Substitutions in a minibinder against an Escherichia coli lyase

A cysteine sits on one of the target's helices, in a patch it shares with isoleucines and asparagines and that is bordered by charged side chains. The target is an Escherichia coli lyase, possibly a single domain of it, and the binder has 75 residues. Every complex here is a model, and every binding outcome is a prediction drawn from those models rather than a measurement.

Target sequence: MSNTYQKRKASKEYGLYNQCKKLNDDELFRLLDDHNSLKRISSARVLQLRGGQDAVRLVIEFCSDKNYIRRDIGAFILGQIKICKKCEDNVFNILNNMALNDKSACVRATAIESTAQRCKKNPIYSPKIVEQSQITAFDKSTNVRRATAFAISVINDKATIPLLINLLKDPNGDVRNLA

Starting binder: DVDKELAALRKKHKNIVFAVVLGEDAKGVKKANVVAMPLGNYATEEDQKELAKDLRKVLRKYGYKVTILSSPPSN

This is the structural model for those sequences.
């Protein structure tokens, strides 16, 4: 039964993603502001695959927008967008600062997960995620603590064992399960 | 407002993309963390210094303590 529901959801997402792949960058940029979250995510994933200087510029600018929805999708895209090697440190620094400082718990959680995605591609950032997690593992937001457990599991660094133990005792079951 | 002045700086400094992460520390001090990077190879050190000067001026006007992070990767 859950496989059937998952297959239908995946089919809708894949269909919309394939439609987005036919759009030019300007059309995709407009969809990042769509009221429908599935359209925002589908266009975001196409932009992640294409990369390109215009897309990277727009996404970085979204990370500064007053609208947390734009900051959230910007952080999401930065987690996996193709970028030049010269840009890796700066993109990681944007995400790390958003993870620690953004006023929106939603944005902080997305940024945390995106730092982990960058680290999967470039493990040199593992010590910075350990540092980040010393703060975010104790965030008041369940979503931020859940994202921290995800990031810790991705980097698999022995320095995170004390944080992992603390997250295994978290009052929220979803946080404990990801730890 | 700060968003309009930042938009003007994006138009002035087209060779450099930047993100401004606005927040507050535990003591309520307003913080602005800036990450700036050239796209491509067209921004000079002078361009980066001029952007930093403009950003500090704008952000401090609105009460932010400014940190600018720019560490291009070696290689």
């Amino acid at each position: 039964m859950s496989n059937t529901y998952q297959k239908r959801k995946a089919s809708k997402e894949y269909g919309l993603y394939n439609q987005c792949k036919k759009l030019n960058d300007d059309e995709l940029f407009r969809l990042l502001d769509d009221h429908n979250s599935l359209k925002r995510i589908s266009s975001a994933r196409v932009l992640q695959l294409r990369g390109g200087q215009d897309a990277v510029r727009l996404v970085i600018e979204f990370c500064s927008d007053k609208n947390y929805i734009r900051r959230d999708i910007g952080a999401f895209i930065l987690g996996q967008i193709k970028i030049c090697k010269k840009c890796e440190d700066n993109v990681f620094n944007i995400l790390n600062n958003m993870a620690l400082n953004d006023k929106s718990a939603c944005v902080r959680a997305t940024a945390i997960e995106s730092t982990a995605q960058r680290c999967k591609k470039n493990p040199i950032y593992s010590p910075k995620i350990v540092e980040q997690s010393q703060i975010t593992a104790f965030d008041k937001s369940t979503n931020v603590r859940r994202a921290t457990a995800f990031a810790i599991s991705v980097i698999n660094d022995k320095a995170t064992i004390p944080l992992l133990i603390n997250l295994l005792k978290d009052p929220n079951g979803d946080v404990r399960n990801l730890a | 407002d700060v968003d309009k002045e930042l938009a003007a700086l994006r138009k002035k400094h087209k060779n450099i993309v930047f993100a401004v992460v606005l927040g507050e520390d535990a003591k309520g001090v307003k913080k602005a963390n800036v990450v700036a990077m050239p796209l491509g190879n067209y921004a000079t050190e002078e361009d980066q210094k001029e952007l930093a000067k403009d950003l500090r001026k704008v952000l401090r006007k609105y009460g932010y303590k400014v940190t600018i992070l720019s560490s291009p990767p070696s290689n």

The binder meets the target mainly through two strands, with further contacts from its first helix and loops. Each mutant is compared with the reference, the best design up to that point.

With p.Val35Ala, predicted binding weakens sharply. Binder Val35, on the second strand, lies against target Asn90, Asn93 and Ile94, whereas the mutant cannot be placed with confidence. Losing two methyl groups probably leaves a gap beside Ile94.

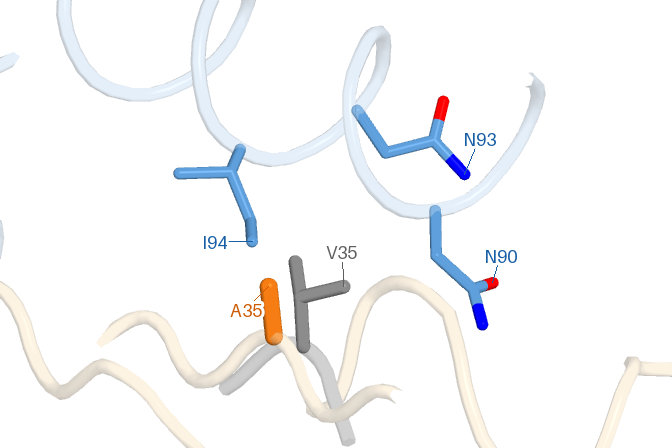
Binder p.Val35Ala near target Asn90, Asn93 and Ile94, with the old side chain gray, the new one orange and target residues blue. In every panel, a dashed line is a polar contact in that particular model; the text follows the consensus of the predictions, so the two can differ.

Computed for p.Met37Gln: much weaker binding. Binder Met37, on the same strand, rests against target Ile60, Cys87 and Asn90, and no reliable complex emerges with glutamine. The lengths are similar, but a polar amide likely suits this largely nonpolar patch poorly.

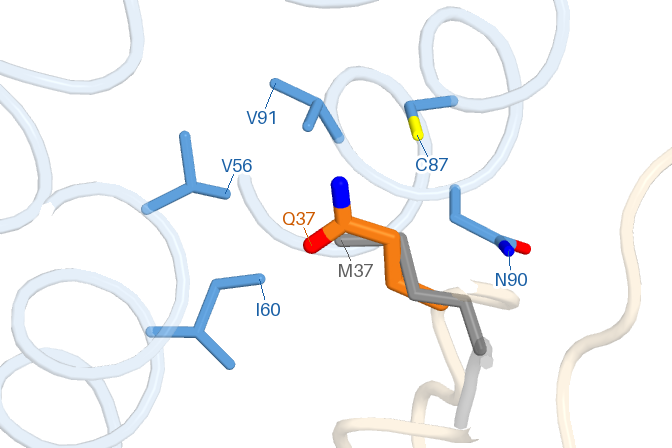
Binder p.Met37Gln near target Ile60, Cys87 and Asn90.

For p.Ser71Ala versus the reference, predicted binding is about a tie. Either side chain at this binder loop position only grazes target Asn90, so the hydroxyl seems to matter little here. Ser71 stays.

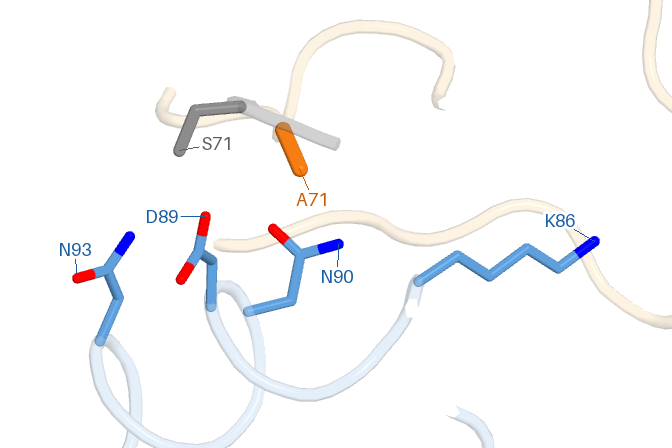
Binder p.Ser71Ala near target Lys86, Asp89, Asn90 and Asn93.

The bottom line on p.Phe18Lys is far poorer predicted binding. Binder Phe18, on the first strand, just brushes target Ile60 and Ser64, yet the mutant has no dependable placement. Such light contact does not explain the loss; the ring may support the binder's own fold.

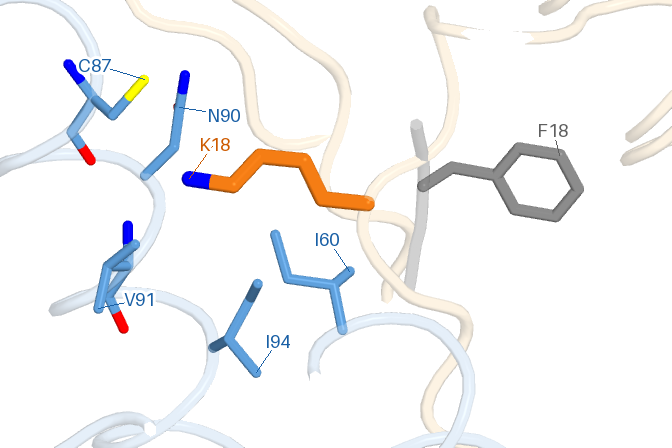
Binder p.Phe18Lys, overlaid on the earlier pose, with target Ile60, Cys87 and Ile94.

Against the reference, p.Met37Phe is predicted to make a far better binder. The ring keeps methionine's contacts with target Ile60, Cys87 and Asn90, and binder Leu39 now reaches target Val56. A broad, rigid hydrophobe plausibly fills the patch more completely. Phe37 enters the reference.

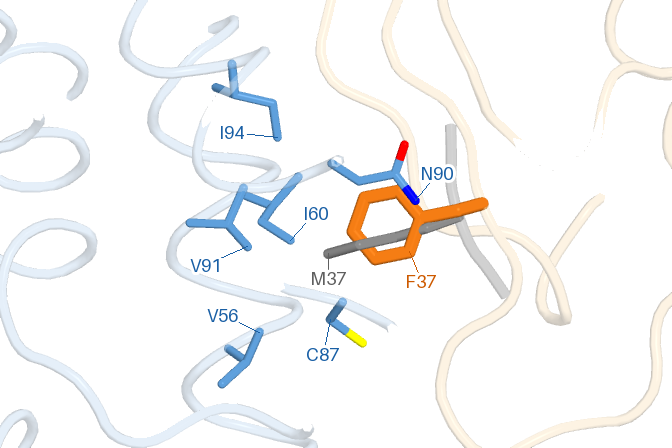
Binder p.Met37Phe near target Val56, Ile60, Cys87, Asn90 and Ile94.

With p.Leu39Arg, modelled binding falls steeply. Binder Leu39, in the loop after the second strand, nestles against target Val56 and Arg57; the mutant's position is uncertain. Arginine likely spoils the nonpolar fit and brings a positive charge close to Arg57.

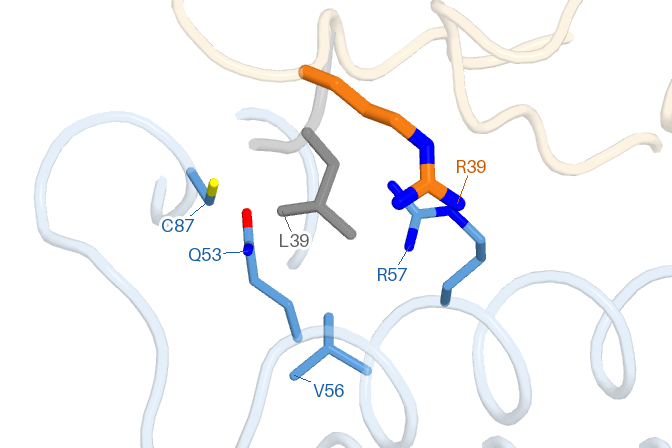
Binder p.Leu39Arg, overlaid on the earlier pose, with target Gln53, Val56 and Arg57.

Computed for p.Phe37Leu: much weaker binding. The binder ring's fit against target Ile60, Cys87 and Asn90 gives way to an unreliable model. Hydrophobicity alone is evidently insufficient: branched leucine may lack both methionine's reach and phenylalanine's flat surface.

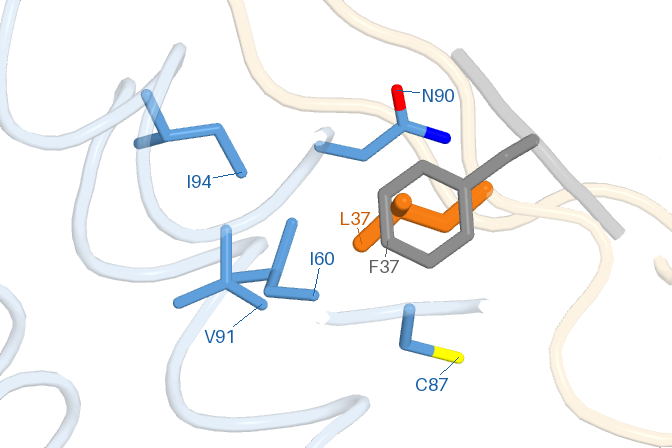
Binder p.Phe37Leu near target Ile60, Cys87, Asn90 and Ile94.

For p.Leu39Tyr versus the reference, predicted binding strongly favors the reference. Binder Leu39 contacts target Val56 and Arg57, but tyrosine yields no trustworthy arrangement. Its ring may be too bulky for that space.

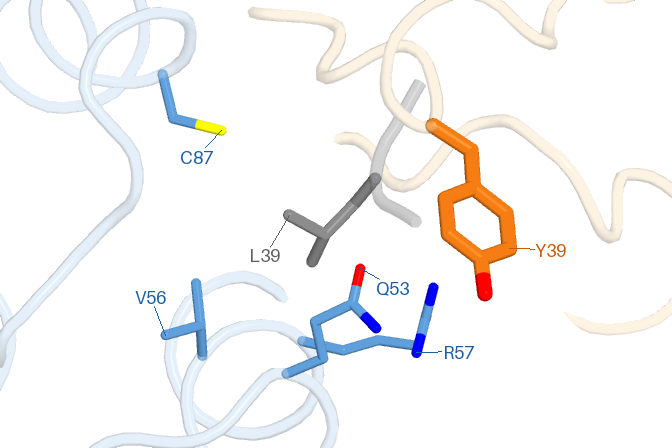
Binder p.Leu39Tyr, overlaid on the earlier pose, with target Gln53, Val56 and Arg57.

The bottom line on p.Arg10Lys with p.Lys14Arg is far poorer predicted binding. Binder Arg10, on the first helix, lies along target Glu61 and hydrogen-bonds to Ser64, while binder Lys14, in a loop, skims target Arg57. The mutant finds no convincing placement despite keeping both charges. Side-chain shape probably matters, though neither substitution can be blamed alone.

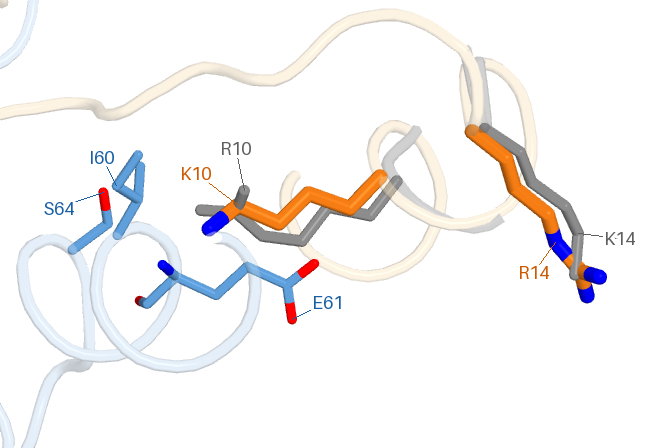
Binder p.Arg10Lys and p.Lys14Arg, overlaid on the earlier pose, with target Ile60, Glu61 and Ser64.

Against the reference, p.Gly23Ser is predicted to make a better binder. Binder Gly23, on the first strand, hardly reaches target Asn101, whereas serine settles against it. A small polar side chain suits that amide neighbor and may also steady the strand. Ser23 is carried forward.

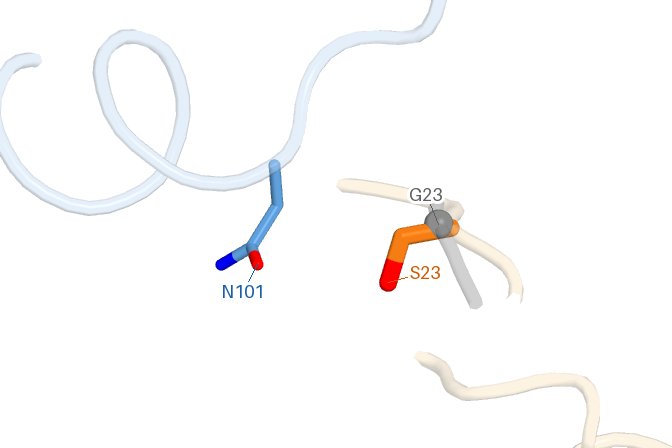
Binder p.Gly23Ser beside target Asn101.

With p.Arg10Glu, predicted binding weakens greatly. Binder Arg10 contacts target Glu61 and hydrogen-bonds to Ser64; with glutamate, the model cannot settle on a complex. Charge reversal likely turns attraction to Glu61 into repulsion.

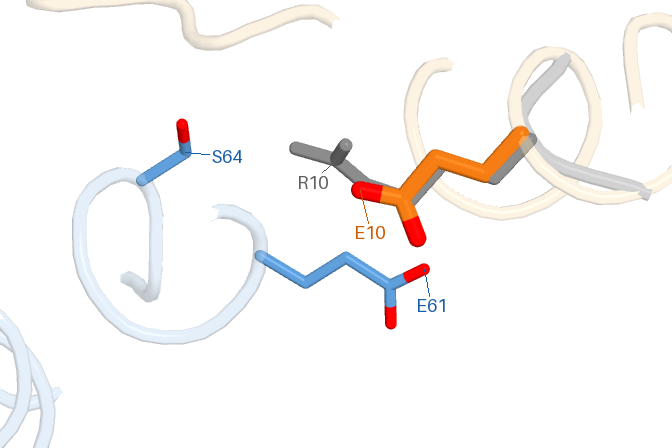
Binder p.Arg10Glu, overlaid on the earlier pose, with target Glu61 and Ser64.

Computed for p.Leu39Tyr, now in the Ser23 background: much weaker binding. Binder Leu39 lies against target Gln53, Val56 and Arg57, with a backbone hydrogen bond to Arg57. In the mutant the binder shifts, and Tyr39 meets target Phe76, Gln80, Glu113, Ser114 and Gln117, hydrogen-bonding to Ser114 and the Phe76 backbone. Binder Arg10 loses its bond to target Ser64. The new contacts apparently do not repay leaving the original position.

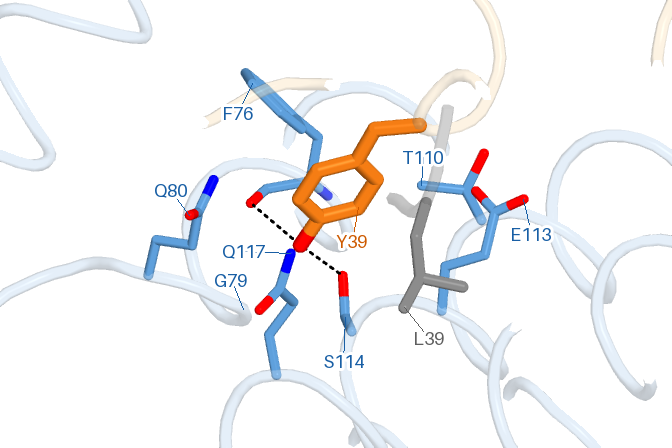
Binder p.Leu39Tyr, with the old binder overlaid on the new pose, near target Phe76, Gln80, Glu113, Ser114 and Gln117.

For p.Ser74Phe versus the reference, predicted binding is roughly even. Binder Ser74, in the terminal loop, leans on target Lys86, while phenylalanine holds no lasting contact. That peripheral interaction seems dispensable. Ser74 stays.

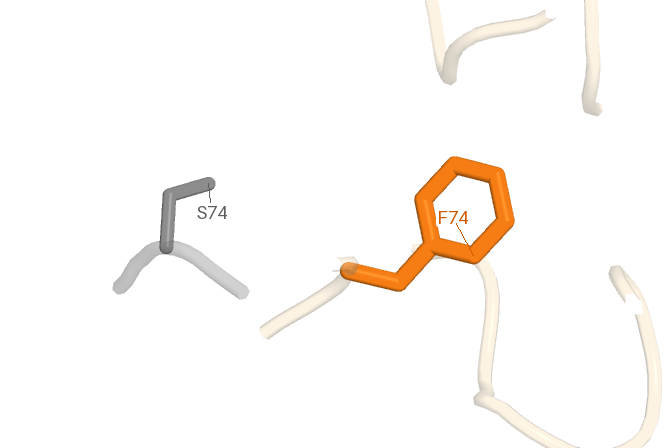
Binder p.Ser74Phe, with the old binder overlaid on the new pose and no target residue close enough to draw.

The bottom line on p.Arg10Ile is far poorer predicted binding. Binder Arg10's contacts with target Glu61 and Ser64 give way to a doubtful placement. Isoleucine offers neither charge nor a side-chain hydrogen bond, suggesting that this polar spot needs more than the absence of repulsion.

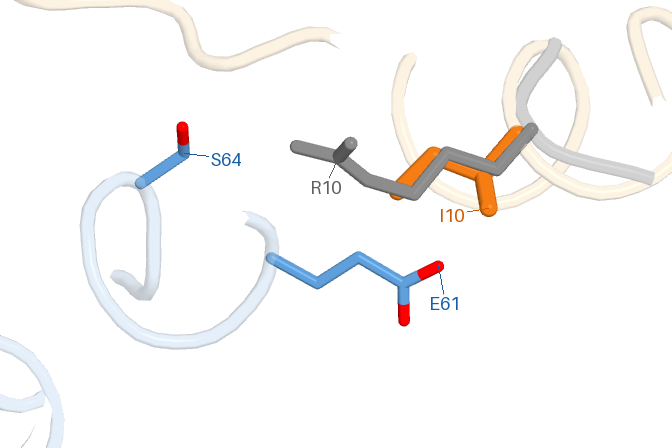
Binder p.Arg10Ile, overlaid on the earlier pose, with target Glu61 and Ser64.

Against the reference, p.Ile16Gln with p.Gly40Glu is predicted to make a better binder. Both sit in binder loops. Ile16 only grazes target Arg57, whereas Gln16 hydrogen-bonds to it through the backbone. Gly40 brushes target Gln53, and Glu40 also lightly reaches Cys84 and Lys86, whose charge may attract it. Elsewhere, binder Phe37 gains contact with target Ile94 and binder Leu69 with target Asn93, while binder Asn33 loses its hydrogen bond to target Asn97. Credit cannot be divided between the substitutions, and both are kept.

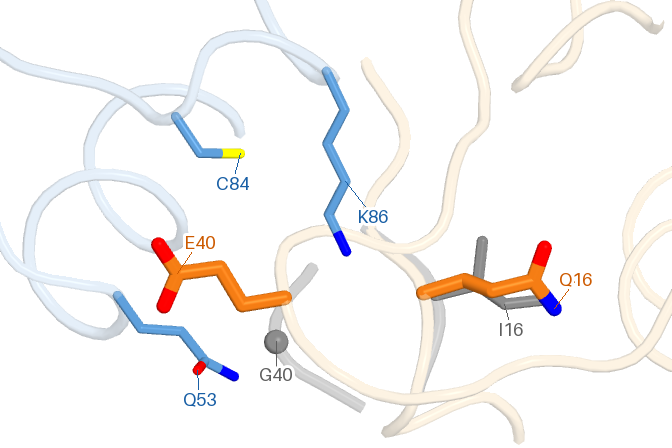
Binder p.Gly40Glu and p.Ile16Gln, with target Gln53, Cys84 and Lys86.

With p.Phe18Leu, predicted binding drops sharply. Binder Phe18 has only glancing contact with target Ile60 and Ser64, yet the mutant cannot be positioned reliably. The contacts again offer no explanation. Since lysine and leucine both fare badly, the ring itself may hold the binder in shape.

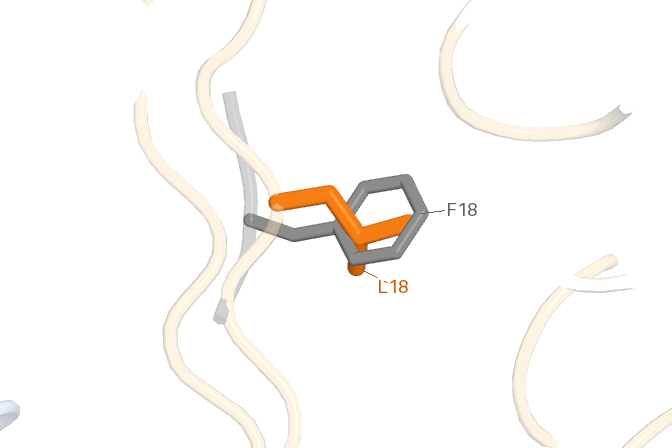
Binder p.Phe18Leu, overlaid on the earlier pose, with no target residue close enough to draw.

Computed for p.Ala19Pro: much weaker binding. Binder Ala19, on the first strand, fits against target Ile94, and proline leaves no credible complex. It removes a backbone hydrogen-bond donor and probably distorts the strand next to binder Val20, whose backbone bonds to target Ser64.

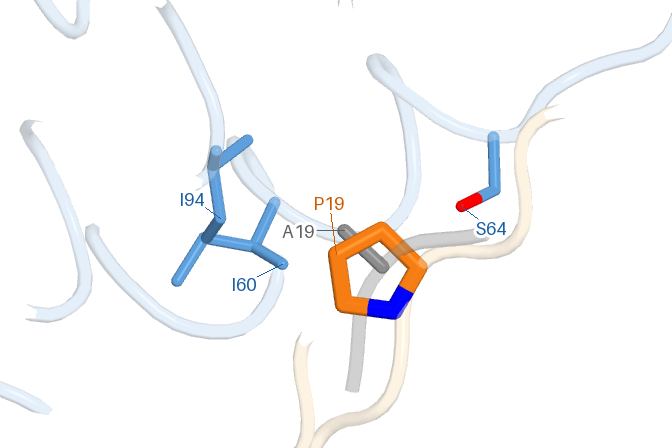
Binder p.Ala19Pro near target Ile60, Ser64 and Ile94.

The best design overall carries p.Ile16Gln, p.Gly23Ser, p.Met37Phe and p.Gly40Glu. It is predicted to bind far better than the start, with a confidently modelled interface.

Final binder: DVDKELAALRKKHKNQVFAVVLSEDAKGVKKANVVAFPLENYATEEDQKELAKDLRKVLRKYGYKVTILSSPPSN

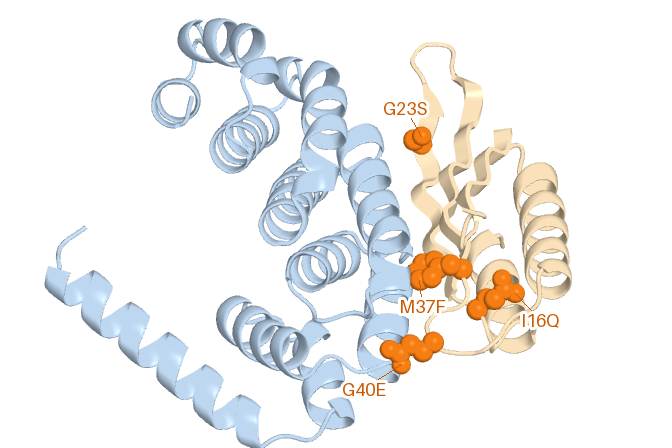
The final complex, with the target pale blue, the binder pale orange and side chains that differ from the start as orange spheres.

For this target, the predictions favor closely fitted nonpolar side chains across the center: binder Phe37 over target Ile60, Cys87, Asn90 and Ile94, binder Val35 and Ala19 against target Ile94, and binder Leu39 beside target Val56 and Arg57. Binder Val17 and Val21 extend that surface, though neither is varied here. At the edges they favor polar partners, with binder Arg10 by target Glu61, binder Ser23 by target Asn101, and Gln16 and Glu40 as a pair in the binder loops. Backbone hydrogen bonds to target Arg57 and Ser64 complete the fit, and binder Phe18 is worth keeping despite its slight contact.

On the binder, the predictions argue against shrinking Val35, glutamine or leucine at 37, arginine or tyrosine at 39, an acidic or nonpolar residue at 10, the combined lysine and arginine swap at 10 and 14, and proline at 19. The substitutions tried at 71 and 74 make little predicted difference.